Q: What surface does this antibody Fv cover on its target, the S1-like domain of chloroplast translation initiation factor IF-1 from Mesembryanthemum crystallinum?

The target is: GGSPSVQEQKWIHEGVITESLPNGMFWVKLDNCEDLVLGYISGRIRRSFIRVLPGDRVKIEVSRYDSTRGRITYRLR

The starting Fv is: VH: QVQLVQSGAEVKKPGASVKVSCKASGYTDAVSLDNWVRQAPGQGLEWMGDILLDFNSIQYDKKFQGRVTMTRDTSISTAYMELSRLRSDDTAVYYCARLLVDRKTRSVEDVWGQGTTVTVSS VL: DIQMTQSPSFLSASVGDRVTITCRASQGIYKYLAWYQQKPEKAPKRLIYAASTLDSGVPSRFSGSGSGTEFTLTISSLQPEDFATYYCQQNTYGGSTFGQGTKLEIK

Modelled complex:
Amino acid sequence: GGSPSVQEQKWIHEGVITESLPNGMFWVKLDNCEDLVLGYISGRIRRSFIRVLPGDRVKIEVSRYDSTRGRITYRLR
Amino acid sequence: QVQLVQSGAEVKKPGASVKVSCKASGYTDAVSLDNWVRQAPGQGLEWMGDILLDFNSIQYDKKFQGRVTMTRDTSISTAYMELSRLRSDDTAVYYCARLLVDRKTRSVEDVWGQGTTVTVSS
Amino acid sequence: DIQMTQSPSFLSASVGDRVTITCRASQGIYKYLAWYQQKPEKAPKRLIYAASTLDSGVPSRFSGSGSGTEFTLTISSLQPEDFATYYCQQNTYGGSTFGQGTKLEIK
């Protein structure tokens, strides 16, 4: 159907993990903004034990209320 | 710069509950991950769980699942850990520990409260 | 559950000695490993995170190394104030586990 424009609570970006932090947090460099975002792995990734390491490409959902942090939802190849 | 101050010592009977508070002093915009760790007399450190409110993430060690609840009241900069159905082997010092990640400076700081002694006895 | 095993459990050494404490994980944890120091009647203090990153204010005589399943904490020249119990901690995405501790006594 039509445009779902009213749900602007999050934005999907792609980026590269640059540094690992404790407890599933990571610094992520976004592809097209040169921004560095504090990422946190999603519960799905955490439960699957998918390893996310520096150098990996990821999808990250960034909050519109604070674009400096986001939730890592998918590891890309 | 950030200090964590925990609530005072508690003496409880078996079957009761205890709620330990951990108040942060000092201002910060840092993302914070609260851990709760306990230490029985003469024993090592035991992780109980963590809460990362900024990302709606809470996890508990399986040993405490169903008996522990961790919360945070951001309006007063205070984290809470509540442990129910207390047993004598829950006698321990309970610590809050906060990992602070500053998104501007990229600093990572680990801060511990002074500990709260909980004694469970008949 | 990821089990963490430290060795030795107890160590006695002299001021100036080089001390090494090891920590073994029951499965691979990459570099999700921290080292803590705890003095009697005090809260633990983190020395190292991410296996080898020294926390701010921690003396340079402390260092950490390792990845995967085997990790070491080294004190290059033991000082009197280093009397303490040392713990490793894994902090992967699925929770956290501490080792059983290593008590270091100064002769």

A: It covers a face of beta strands carrying M25, F26, W27, L38 and Y40, the turn at N23, and nearby arginines such as R46 and R69. Binder residues are marked HC or LC for the heavy or light chain, and unmarked residues are the target's. Numbering is sequential along each chain. All structures and effects here come from computation, not experiment.

Q: The first variant combines HC F55S, HC R103M and LC N91M. What happens?

A: Initially, HC F55 lies against Y40, R69 and G70, HC R103 forms a salt bridge with D66, and LC N91 touches P22. Computed binding holds steady, so the starting design remains the baseline. The serine loses contact, while HC M103 meets W27, L38 and T68 and LC M91 stays on P22. Gains and losses may cancel.

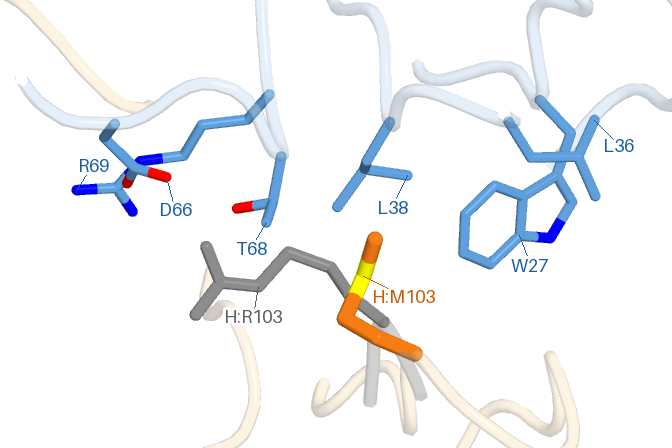
HC R103M near W27, L38, D66 and T68, with the old side chain gray, the new one orange and target residues blue. Here and below, any dashes link polar atoms that lie close in one sampled model; some don't hold up in repeat predictions, and the text doesn't count them.

Q: What about HC S57Q?

A: HC S57 hydrogen-bonds to Y40. Computed binding is about the same, and the baseline stays. Glutamine rests on Y40 without that bond, suggesting the bond is dispensable.

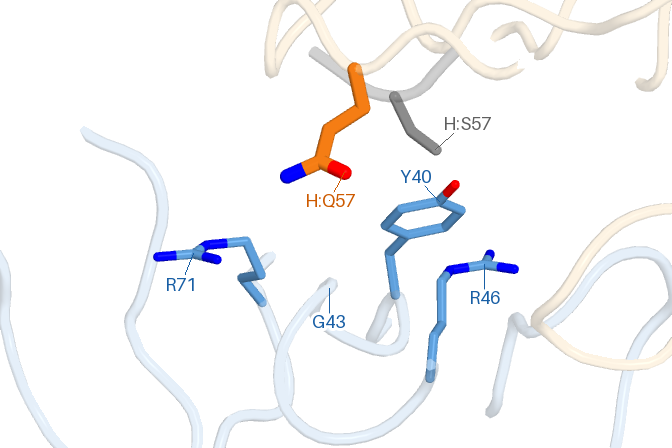
HC S57Q with Y40, R46 and R71.

Q: And HC L33N, LC G94I and LC S96Y together?

A: HC L33 sits against N23, LC G94 grazes R46, and LC S96 has no stable partner. Computed binding goes up, making this the baseline. HC N33 hydrogen-bonds to N23, LC Y96 bonds to R46 and the N23 backbone, and LC I94 reaches F49. Satisfying the polar groups around N23 probably helps, though no single change can take the credit.

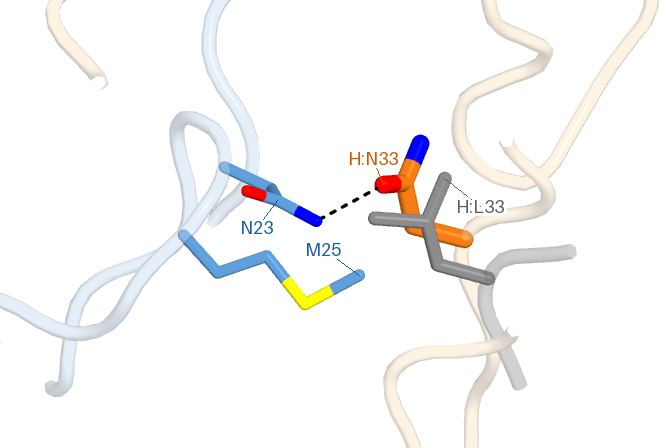
HC L33N beside N23 and M25.

Q: What does LC Y32L do?

A: The tyrosine contacts S20, F26 and L53 and hydrogen-bonds to the V52 backbone. With leucine, computed binding goes down. It only brushes S20 and L53, apparently lacking the reach of the ring and its hydroxyl.

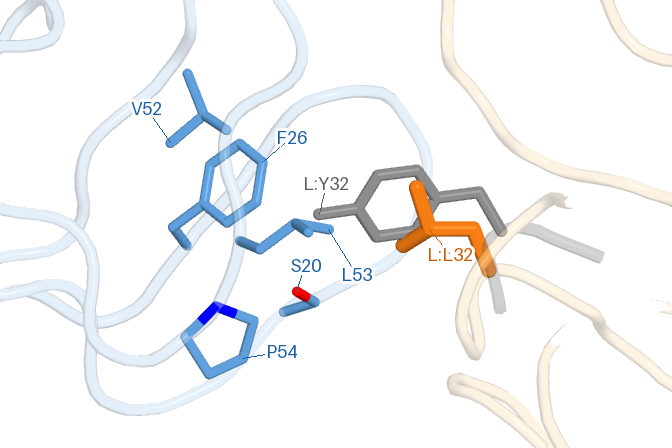
LC Y32L with S20, F26, V52 and L53.

Q: And LC Y32G?

A: The same tyrosine contacts are at stake, and computed binding goes down again. Glycine makes no lasting contact, and the bond from HC N33 to N23 also disappears. This baseline seems to rely on the tyrosine, which stays.

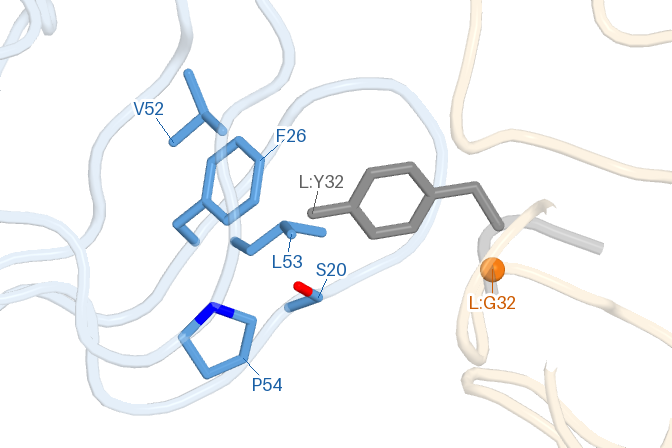
LC Y32G with S20, F26, V52 and L53.

Q: How does HC N35K fare?

A: HC N35 just skims N23. Computed binding goes down, so the change is dropped. Lysine engages N23 no better, and several nonpolar contacts elsewhere vanish. A long, charged side chain may fit poorly here.

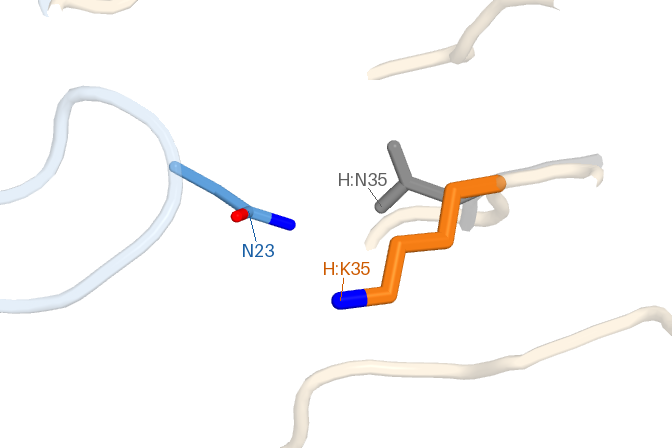
HC N35K near N23.

Q: What of HC S32Q with LC Y32N and LC N91D?

A: HC S32 grazes M25, LC Y32 holds the patch around F26 and V52, and LC N91 lies against P22 and N23. Computed binding hardly moves, leaving the baseline in place. All three replacements make little or no contact. New hydrogen bonds, from HC N35 to N23 and the HC F55 backbone to Y40, may compensate.

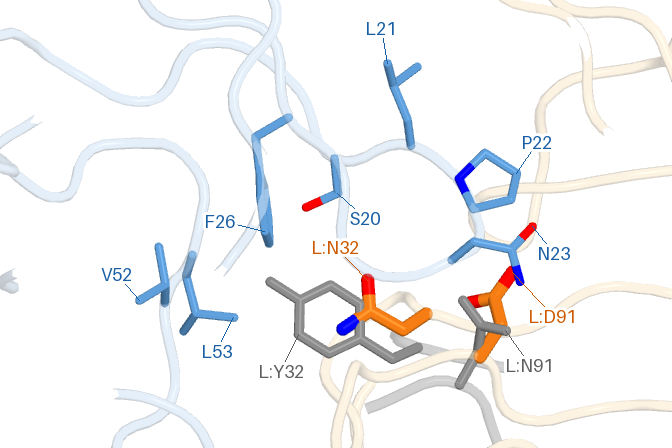
LC Y32N and LC N91D with S20, P22, N23 and F26.

Q: Suppose HC S32Q comes with HC S57D and HC R106K?

A: In the baseline, HC S32 and HC S57 lightly touch M25 and R46, respectively, while HC R106 pairs with E19 and lies along W27 and L36. Computed binding goes down, and none is kept. HC Q32 gains M25 and L38, and HC D57 forms a salt bridge with R71, but HC K106 retains only W27. Losing the arginine's contacts and the bond from HC N33 to N23 may outweigh the gains.

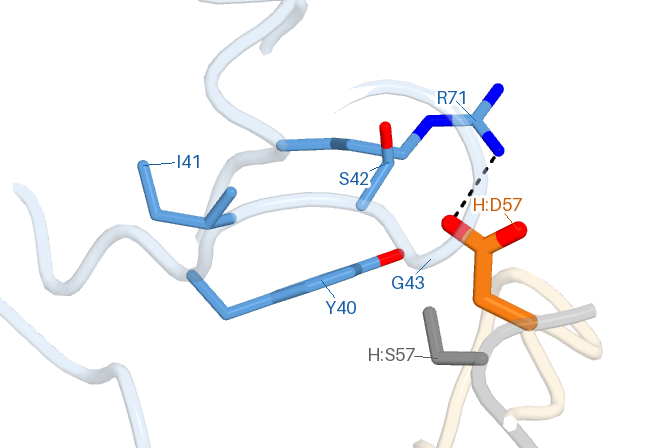
HC S57D with Y40, S42 and R71.

Q: What follows from HC L52N, HC L53P and HC N56D?

A: Of the old residues, only HC L52 has a steady partner, Y40. Computed binding stays level, and the baseline stands. HC N52 bonds to the I41 backbone, HC D56 pairs with R71, and HC P53 stays clear of the target. The polar gains may merely offset lost packing.

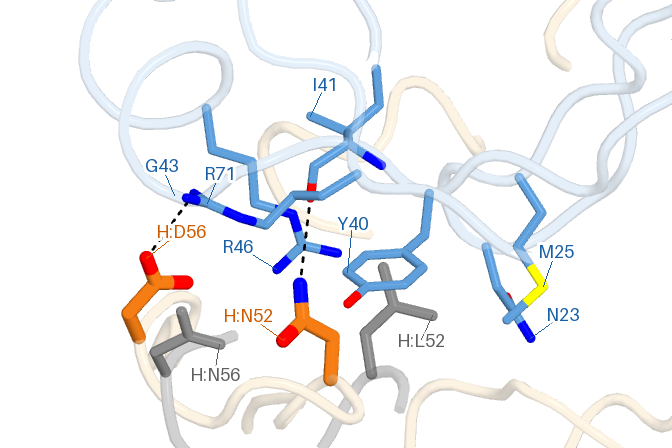
HC L52N and HC N56D with Y40, I41 and R71.

Q: How about HC N33Q, HC L99T and LC Y93M?

A: HC N33 bonds to N23, and HC L99 covers P22, N23 and M25. LC Y93 nestles among G24, F26, I41 and R46, bonding to the I50 and V52 backbones. Computed binding goes down, so the variant is set aside. Both new HC residues bond to N23, but LC M93 loses the bonds to I50 and V52. That is a plausible cause, though it is not isolated.

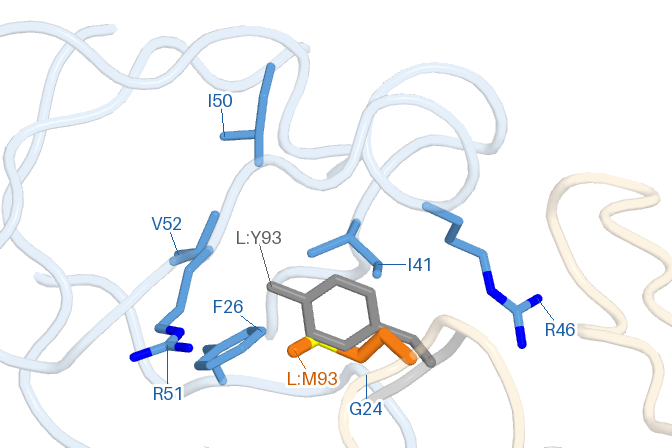
LC Y93M with F26, I41, I50 and V52.

Q: And HC R103P?

A: HC R103 pairs with D66 and bonds to T68, but sits near the positive charge of R69. Computed binding goes up, and proline joins the baseline. It touches only T68, while HC F55 and HC S57 gain hydrogen bonds to R71 and Y40. Relief of repulsion may help, as may a stiffer loop. Methionine also removes the charge, with no net gain, but its accompanying changes blur the comparison.

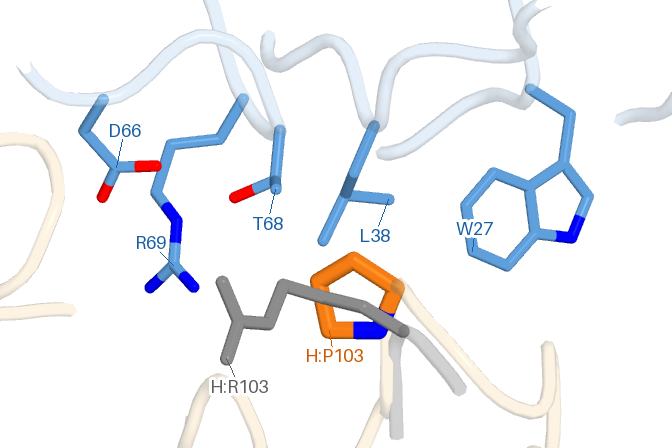
HC R103P with D66, T68 and R69.

Q: What does LC Y32G do on this baseline?

A: Here the tyrosine touches F26 and L53 and still bonds to the V52 backbone. This time computed binding is essentially unchanged, and tyrosine is retained. Glycine again has no partner, but HC D50 gains a salt bridge with R46, which may compensate. The tyrosine's value seems to depend on the rest of the interface.

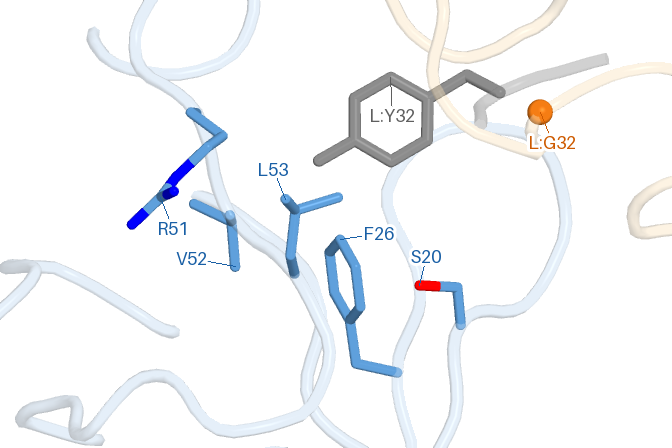
LC Y32G with F26, R51, V52 and L53.

Q: What happens with HC L52V?

A: HC L52 rests on M25 and Y40. Computed binding goes up slightly, and the change is carried forward. Valine keeps both partners, while HC V31 reaches M25 and HC F55 settles against R71. The shorter side chain may give its neighbors room.

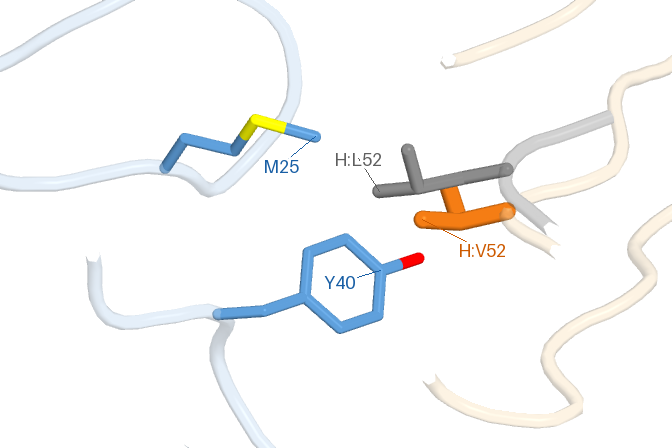
HC L52V beside M25 and Y40.

Q: And HC N56D by itself?

A: HC N56 makes glancing contact with R71. Computed binding goes down, so asparagine stays. The aspartate finds no steady partner, suggesting its earlier salt bridge depends on the accompanying loop changes. Packing by HC F55 on R69 and LC Y30 on L53 and P54 is also lost, for no clear reason.

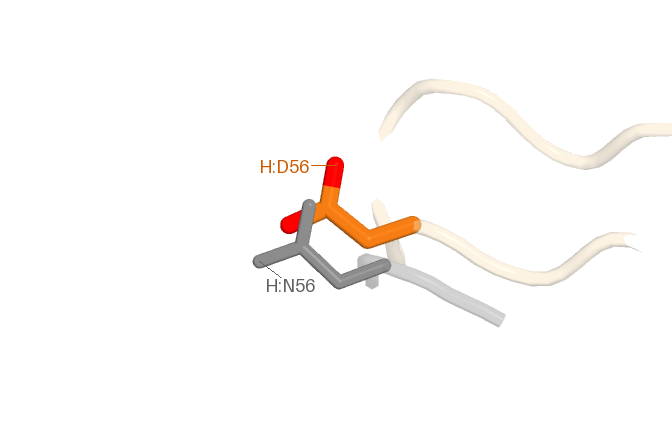
HC N56D, with no target residue close enough to draw.

Q: What about HC K104R?

A: HC K104 has no regular contact with the target. Computed binding is much the same, and the baseline holds. Arginine makes none either, so this charge-preserving swap probably matters little to the interface.

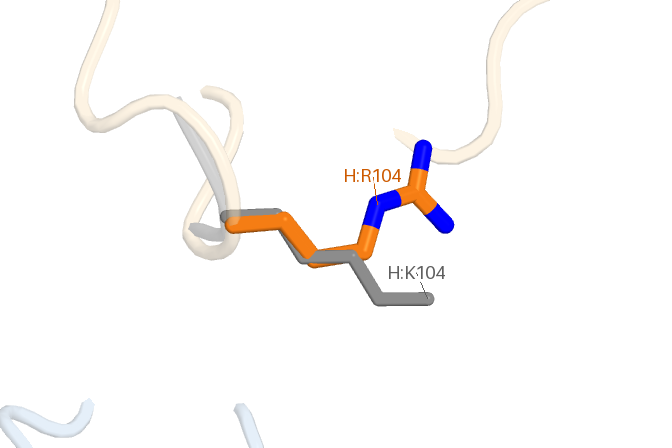
HC K104R, with no target residue near enough to show.

Q: Which design comes out best overall?

A: It carries HC L33N, HC L52V, HC R103P, LC G94I and LC S96Y. Computed binding goes up by a large margin over the start, with moderate confidence in the predicted interface.

Its sequence is: VH: QVQLVQSGAEVKKPGASVKVSCKASGYTDAVSNDNWVRQAPGQGLEWMGDIVLDFNSIQYDKKFQGRVTMTRDTSISTAYMELSRLRSDDTAVYYCARLLVDPKTRSVEDVWGQGTTVTVSS VL: DIQMTQSPSFLSASVGDRVTITCRASQGIYKYLAWYQQKPEKAPKRLIYAASTLDSGVPSRFSGSGSGTEFTLTISSLQPEDFATYYCQQNTYIGYTFGQGTKLEIK

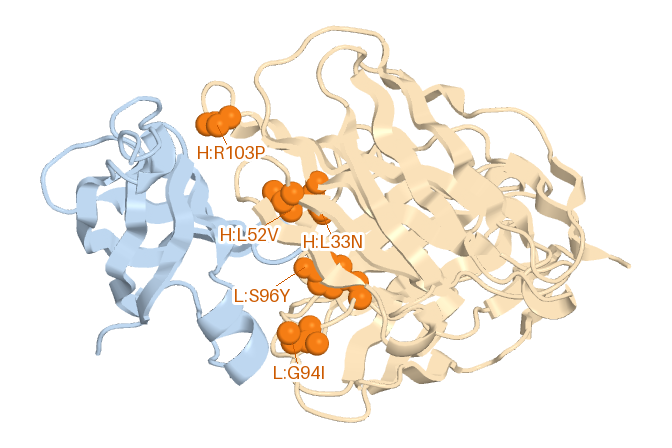
The whole final complex, with the target pale blue, the binder pale orange and side chains that differ from the start as orange spheres.

Q: So what does this target want from a binder?

A: The predictions favor hydrogen-bonding partners for N23 and R46, supplied by HC N33 and LC Y96, with nonpolar LC I94 alongside, although these are supported only as a set. Hydrophobic HC V31, HC V52, HC F55, HC L99 and HC V101 cover the surface around P22, M25, W27, L38 and Y40, with valine slightly preferred to leucine at HC 52. LC Y32 and LC Y93 offer aromatic packing and bonds to the V52 backbone, though the need for LC Y32 varies with context. Near R69, proline is favored over arginine at HC 103.

The predictions argue against lysine at HC 35, an unpaired aspartate at HC 56, and assuming that an extra salt bridge makes a better design.